Designing a minibinder against a Lachnospiraceae GNAT family acetyltransferase

The chemical problem at this site was how to bind a largely polar surface whose groups already interact well with water. The target, a GNAT family acetyltransferase from Lachnospiraceae, presented glutamates, a lysine, an arginine and accessible backbone, with a few nonpolar side chains among them. All structures here were computed, and every verdict on binding came from a prediction rather than a measurement.

Target sequence: MIRKEEISYNFIQKEPQTGSYQGMRYYLTKKGDQLSATVYPDKFCYVKTPEEQKVTREFPNTPESMPELIRWLNEQHEKGRY

Starting minibinder, 81 residues: GEYYLEGDVDGIRYVKEVDESGEPAVVIYREDDRLLVRVGDESVFLPARSPRIRRMLEDALKRQKPPEEVREIIRRILSKM

The predicted pose of the binder on its target:
Amino acid sequence: MIRKEEISYNFIQKEPQTGSYQGMRYYLTKKGDQLSATVYPDKFCYVKTPEEQKVTREFPNTPESMPELIRWLNEQHEKGRY
Amino acid sequence: GEYYLEGDVDGIRYVKEVDESGEPAVVIYREDDRLLVRVGDESVFLPARSPRIRRMLEDALKRQKPPEEVREIIRRILSKM
Repeated sequence: MIRKEEISYNFIQKEPQTGSYQGMRYYLTKKGDQLSATVYPDKFCYVKTPEEQKVTREFPNTPESMPELIRWLNEQHEKGRY
Repeated sequence: GEYYLEGDVDGIRYVKEVDESGEPAVVIYREDDRLLVRVGDESVFLPARSPRIRRMLEDALKRQKPPEEVREIIRRILSKM
């Protein structure tokens, strides 16, 4: 599973953080007062991945959102066909 | 390509090198005893002494046309692992 230690809230404030876990890729970015988390198949990079293959959820942009964001990533991996 | 640096007396905290299209090609970010390393579209955030961090940094050195200053920063990090 994706662990909280693998994701940096502070880095996301500077740049998008990308990563992967067992066939699922994720793209984590700041959008103003929101954090945006996108998951997609581990096949193409974020930019080249068709939008219909992306699943996105937004969270408040605060460190306290990180547990739910990481839980959501793991739920997507569990539910998805990766 | 172009690159951006942030650091202090303790060393470099952040390096981003972009390719010709402006996309991140290499990113190195230090947070406590952990490093975030991105090479192309692959990225990890792990303890600095992790074998995977070493592998990612070595891959970054193999990229065509990394600026010499970025290569020296990577070599310095590797030498301390």

The binder faced the target with its strands. Binder V27, Y29 and L36 surrounded target F11, while binder E6, Y14 and K16 engaged the charged target pair K14 and E15. Binder E31, R34 and F45 met the target stretch from E5 to N10, and binder S43 and D41 made hydrogen bonds to target T18 and R25, respectively. All changes below were in the binder, and each variant was built on and compared with the best design at that point, called the working design.

Variant 1 combined V27I with E42D and ranked better. Binder V27 had touched only target F11, whereas isoleucine, larger by one carbon, also reached target E15. Binder E42 had only grazed target R25, but the shorter aspartate formed a salt bridge with it. Fuller packing or a better placed carboxylate could each have helped, and both changes were carried forward.

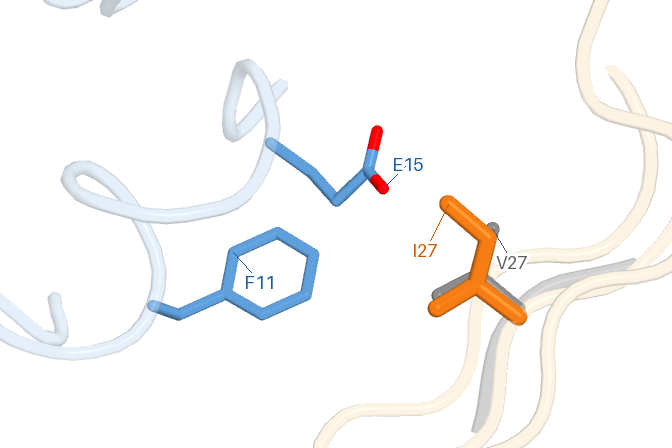
V27I beside target F11 and E15, with the old side chain in gray, the new one in orange and target residues in blue. The close-ups each come from a single predicted structure, whose polar contacts are dashed; only those that persist from model to model count as bonds in the text.

Variant 2, Y14D with F45Y, came out far behind in the prediction. Binder Y14 had lain against target K14 and E15 and hydrogen bonded to the latter, while binder F45 had covered target E6, I7 and S8. The variant could not be placed reliably, so only the old contacts offered clues. Aspartate removed a broad ring and put a negative charge near a glutamate, a plausible cost, although the added hydroxyl at position 45 may also have been hard to accommodate.

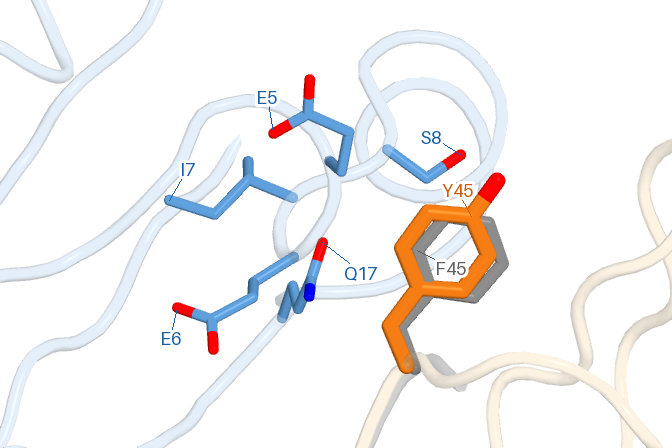
F45Y with target E5, E6, I7, S8 and Q17.

Variant 3 carried Y29V and S43T and was strongly disfavored by the calculation. In the working design, binder Y29 rested on target F11 and binder S43 only brushed target T18. No trustworthy arrangement emerged for the new side chains. Valine probably lacked the reach of the aromatic ring, and the extra methyl of threonine may have crowded the neighboring target strand.

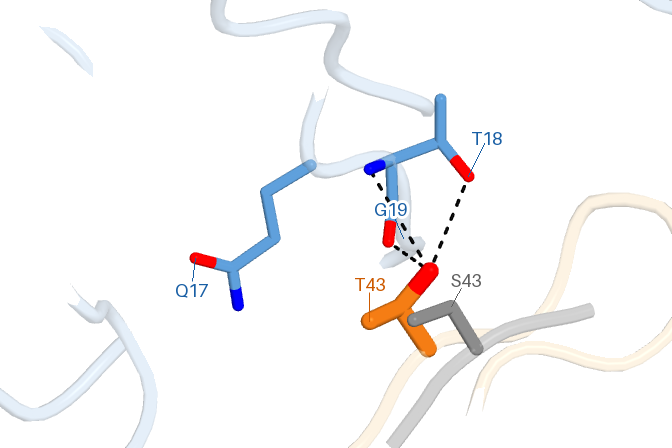
S43T near target Q17, T18 and G19.

With Y29S and D41K in variant 4, predicted binding was greatly reduced. Binder Y29 had supplied a ring against target F11, and binder D41, in a loop, had made a backbone hydrogen bond with target R25. The new complex was too uncertain to interpret. Serine would offer little surface to a phenylalanine, and lysine would bring positive charge toward an arginine, so either could have been responsible.

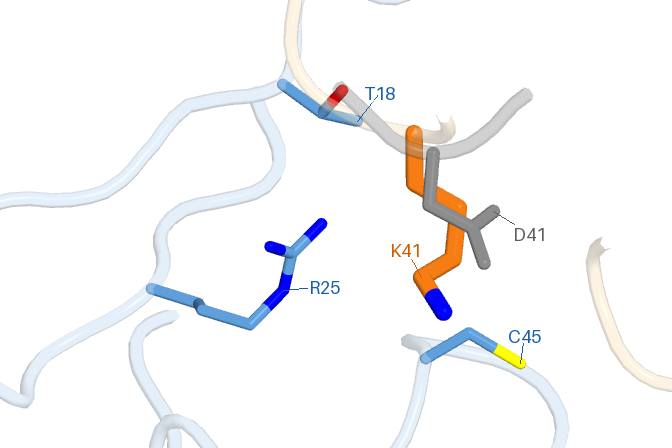
D41K with target T18, R25 and C45.

Variant 5 paired K16I with V44I and ranked far worse. Binder K16 had run alongside target E15 and formed a salt bridge with it, whereas binder V44 had no consistent target contact. The loss of that charge pair was the more obvious explanation, since isoleucine cannot replace an ammonium group. With no dependable model of the complex, an indirect effect of V44I also remained possible.

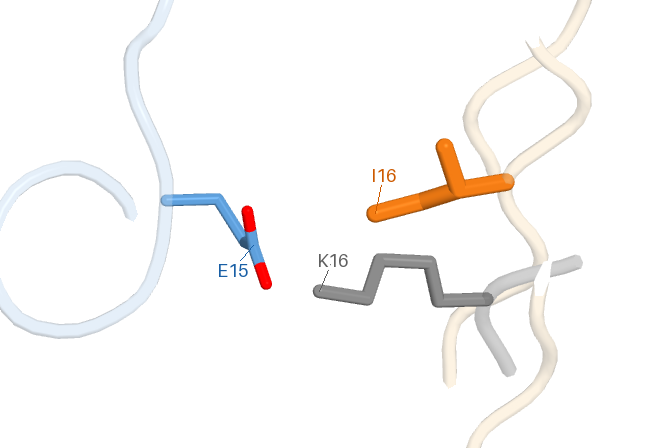
K16I next to target E15.

Variant 6 introduced Y29M and E31M, a combination predicted to be strongly deleterious. Binder Y29 had contacted target F11, and binder E31 had hydrogen bonded to target S8. Where the methionines would sit was unresolved. Methionine is hydrophobic but has no flat, rigid face, and it accepts hydrogen bonds poorly, so it may have been a weak substitute in both places.

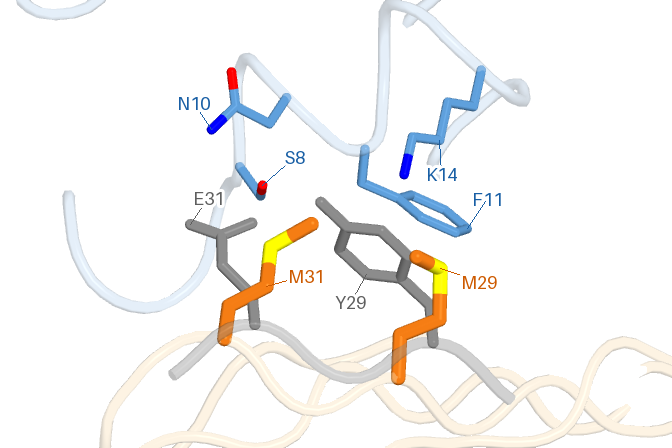
Y29M and E31M with target S8, N10, F11 and K14.

Variant 7, I27T with L36V, fell far behind in the prediction. Binder I27 and L36 had both pressed against target F11, with the former also meeting target E15 and the latter target Q17. The variant had no well-defined placement. Threonine made one position smaller and more polar and valine shortened the other, which probably left the target ring less well covered.

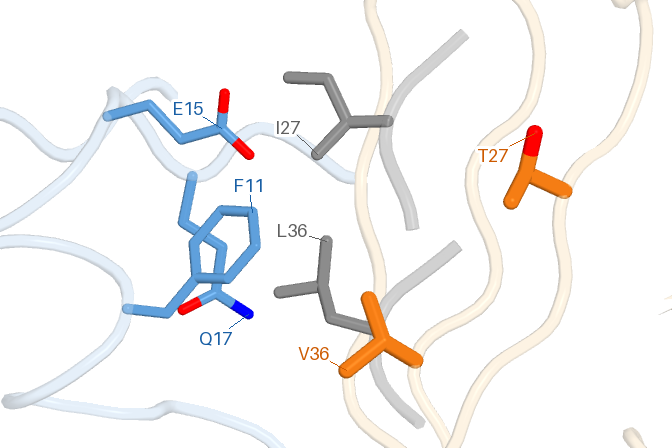
L36V and I27T around target F11, E15 and Q17.

Variant 8 made the changes R34K and L36K and ranked far worse. Binder R34 had leaned on target E5 and hydrogen bonded to its backbone, and binder L36 had sat against target F11 and Q17. The new contacts could not be read with confidence. Lysine kept the charge at position 34 but not the hydrogen-bonding geometry of arginine, and at position 36 it presumably put a charge where nonpolar packing had been.

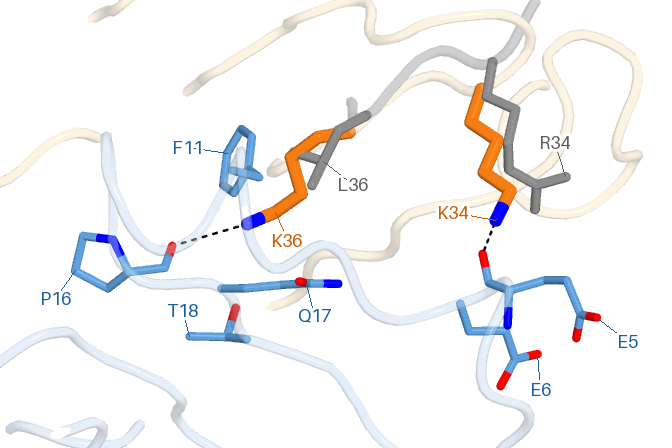
L36K and R34K with nearby target residues, including E5, F11 and Q17.

In variant 9, E31M and L36V together were heavily disfavored by the calculation. These replaced the binder carboxylate that bonded to target S8 and shortened the binder side chain touching target F11 and Q17, and no reliable complex resulted. Each change had already appeared with another partner and a similar outcome. That cast suspicion on both, although neither was tested alone.

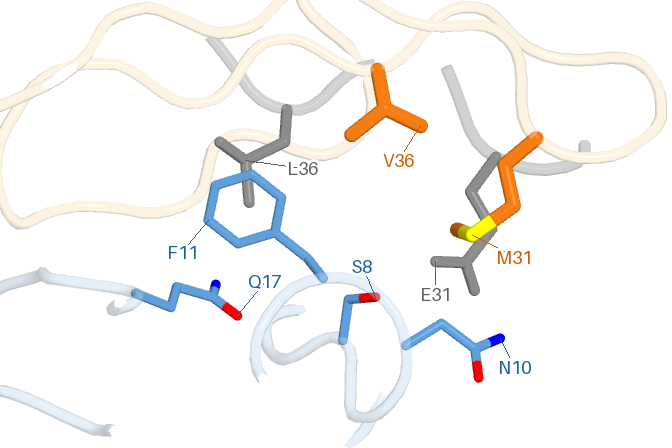
E31M and L36V laid onto the earlier design's pose, with target S8, N10, F11 and Q17.

Variant 10 combined Y29F with L46A, and predicted binding was improved. Binder Y29 had contacted just target F11, while phenylalanine met target N10 and K14 as well. Elsewhere, binder E31 settled against target N10, and binder R38 and S43 gained hydrogen bonds to the backbone of target P16 and T18, respectively. Keeping the ring while dropping its hydroxyl may have allowed a closer fit. Binder position 46 had no consistent target contact before or after, but could have contributed indirectly. Both changes entered the working design.

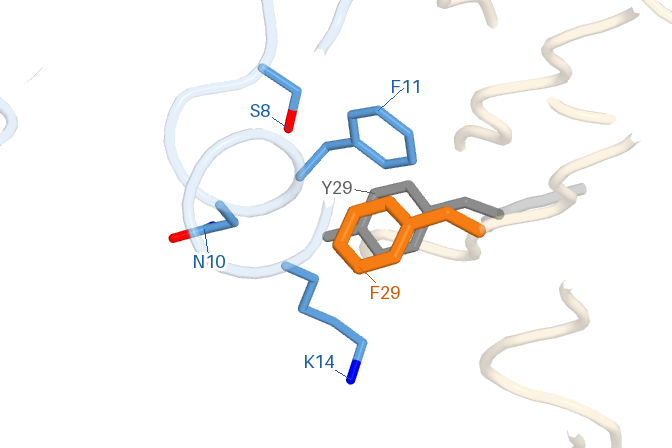
Y29F among target S8, N10, F11 and K14.

Variant 11, K16N with F45T, was predicted to be strongly deleterious. Asparagine could not reproduce the salt bridge from binder K16 to target E15, and threonine was probably too small to span target E6, I7 and S8 as binder F45 had. The modelled complex was unreliable, as in the earlier variants that altered either position.

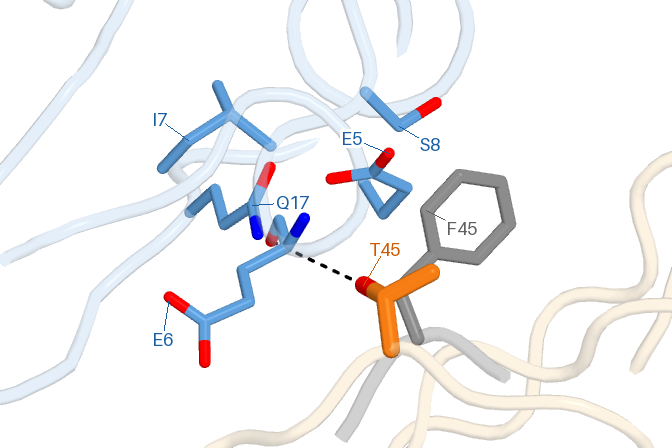
F45T with target E5, E6, I7, S8 and Q17.

Variant 12 carried V9E and E17S and came out ahead in the prediction. Neither binder position 9, in a loop, nor position 17, in the second strand, made a lasting target contact with the old or new side chain. The contacts did not explain this gain. Both changes were kept.

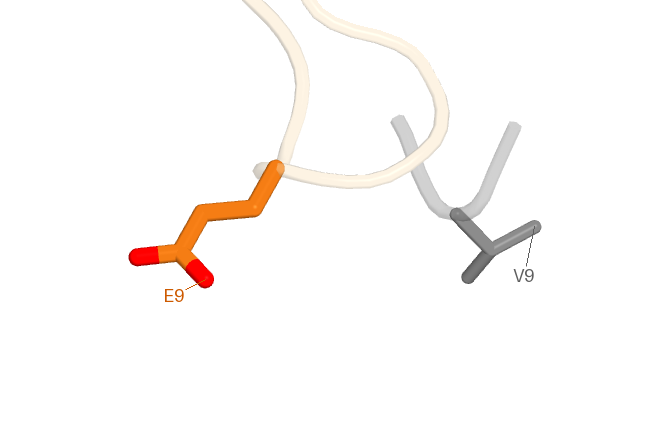
V9E with the old binder laid onto the new pose and no target residue close enough to draw.

Variant 13 paired I27M with D42E and ranked far worse. Binder M27 still touched target F11 and E15, and binder E42 kept the salt bridge to target R25 while adding a hydrogen bond to target S20. The contacts alone therefore did not account for the drop. One possibility was that these longer, more flexible side chains cost more to hold in place than isoleucine and aspartate.

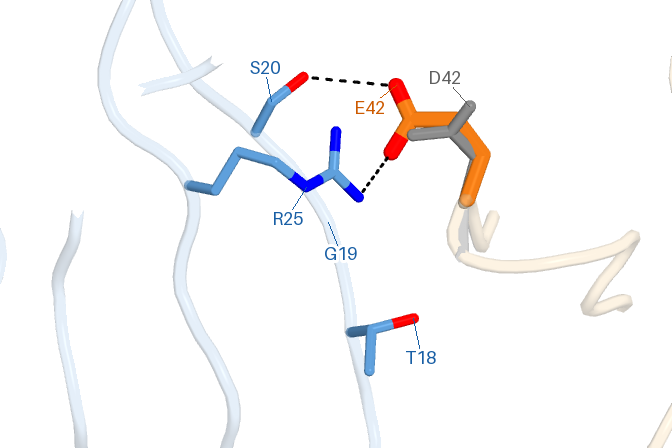
D42E beside target T18, G19, S20 and R25.

With R38D and D42R in variant 14, predicted binding was reduced. Binder R38 had hydrogen bonded to the backbone of target P16 and rested on target T18, but aspartate scarcely reached either. Binder R42 gave up the salt bridge to target R25 and lay against that like charge, although it gained a backbone hydrogen bond with target T18, a hydrogen bond to target S20 and a salt bridge to the target's own D42. Binder D41 took over the pairing with target R25, and binder Y14 lost its packing against target E15. The new interactions apparently did not offset the losses and the repulsion.

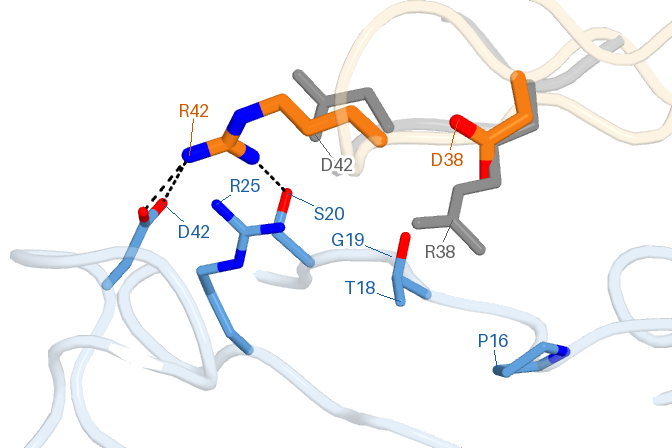
D42R and R38D with nearby target residues, including P16, T18, S20, R25 and D42.

Variant 15, K65D with R75E, was predicted to be about neutral. Binder position 65, in a loop, and position 75, in the second helix, had no regular target contact with either charge, which may be why the reversals mattered little. Binder F29 lost its contact with target K14 at no evident cost. The working design stayed as it was.

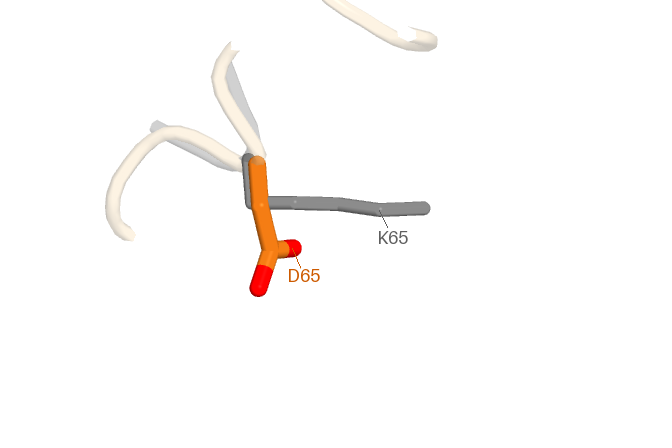
K65D, with no target residue near enough to be shown.

Variant 16 introduced F29Y and S43N and ranked worse. The restored binder tyrosine touched target N10 and F11 but not K14. Binder S43 had bonded to the backbone of target T18 through both its main chain and its side chain, whereas asparagine turned to target Q17 for packing and a hydrogen bond. Binder E31 also lost its hold on target N10, and binder R38 its bond to target P16. Much of what appeared in variant 10 was thus undone, which probably explained the decline, though the two changes could not be separated.

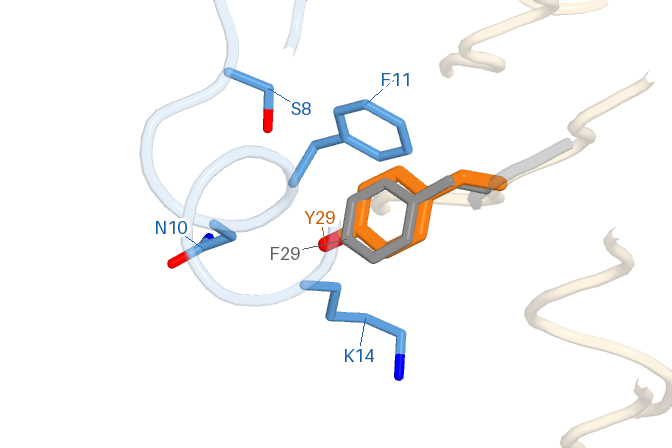
F29Y among target S8, N10, F11 and K14.

The best design overall was variant 12, which carried V9E, E17S, V27I, Y29F, E42D and L46A and ranked far better than the start in predicted binding.

Final sequence: GEYYLEGDEDGIRYVKSVDESGEPAVIIFREDDRLLVRVGDDSVFAPARSPRIRRMLEDALKRQKPPEEVREIIRRILSKM

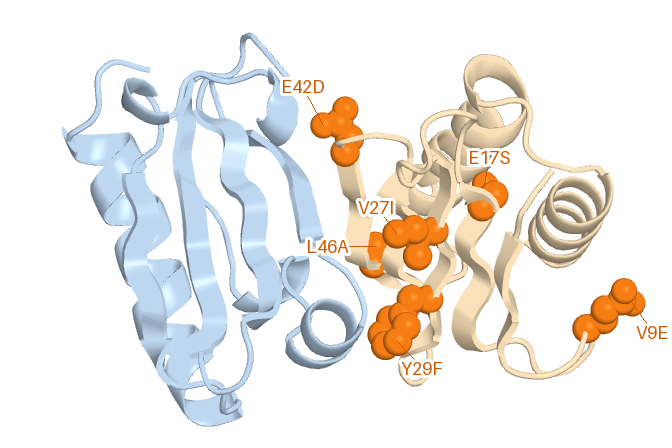
The whole final complex, with the target in pale blue, the binder in pale orange and the side chains that differ from the start as orange spheres.

Because every change came with a partner, the preferences at single positions remained inferences. The predictions favored a fitted nonpolar cluster around target F11, with isoleucine at binder position 27, phenylalanine at 29 and leucine at 36. Beside it, they favored keeping binder F45 over target E6, I7 and S8, and binder Y14 against target K14 and E15. Complementary charges framed this center, with binder K16 facing target E15, a short acid at binder position 42 facing target R25, and the unvaried binder E6 facing target K14. Hydrogen bonds completed the interface, from binder E31 to target S8 and N10, and from binder R34, R38 and the small S43 to the target backbone.

The things to avoid, by these predictions, were smaller, more polar or more flexible side chains around target F11, loss of the flanking aromatic rings, like charges beside target E15 or R25, and replacements that gave up hydrogen bonds to the target backbone, even when they offered new contacts in exchange.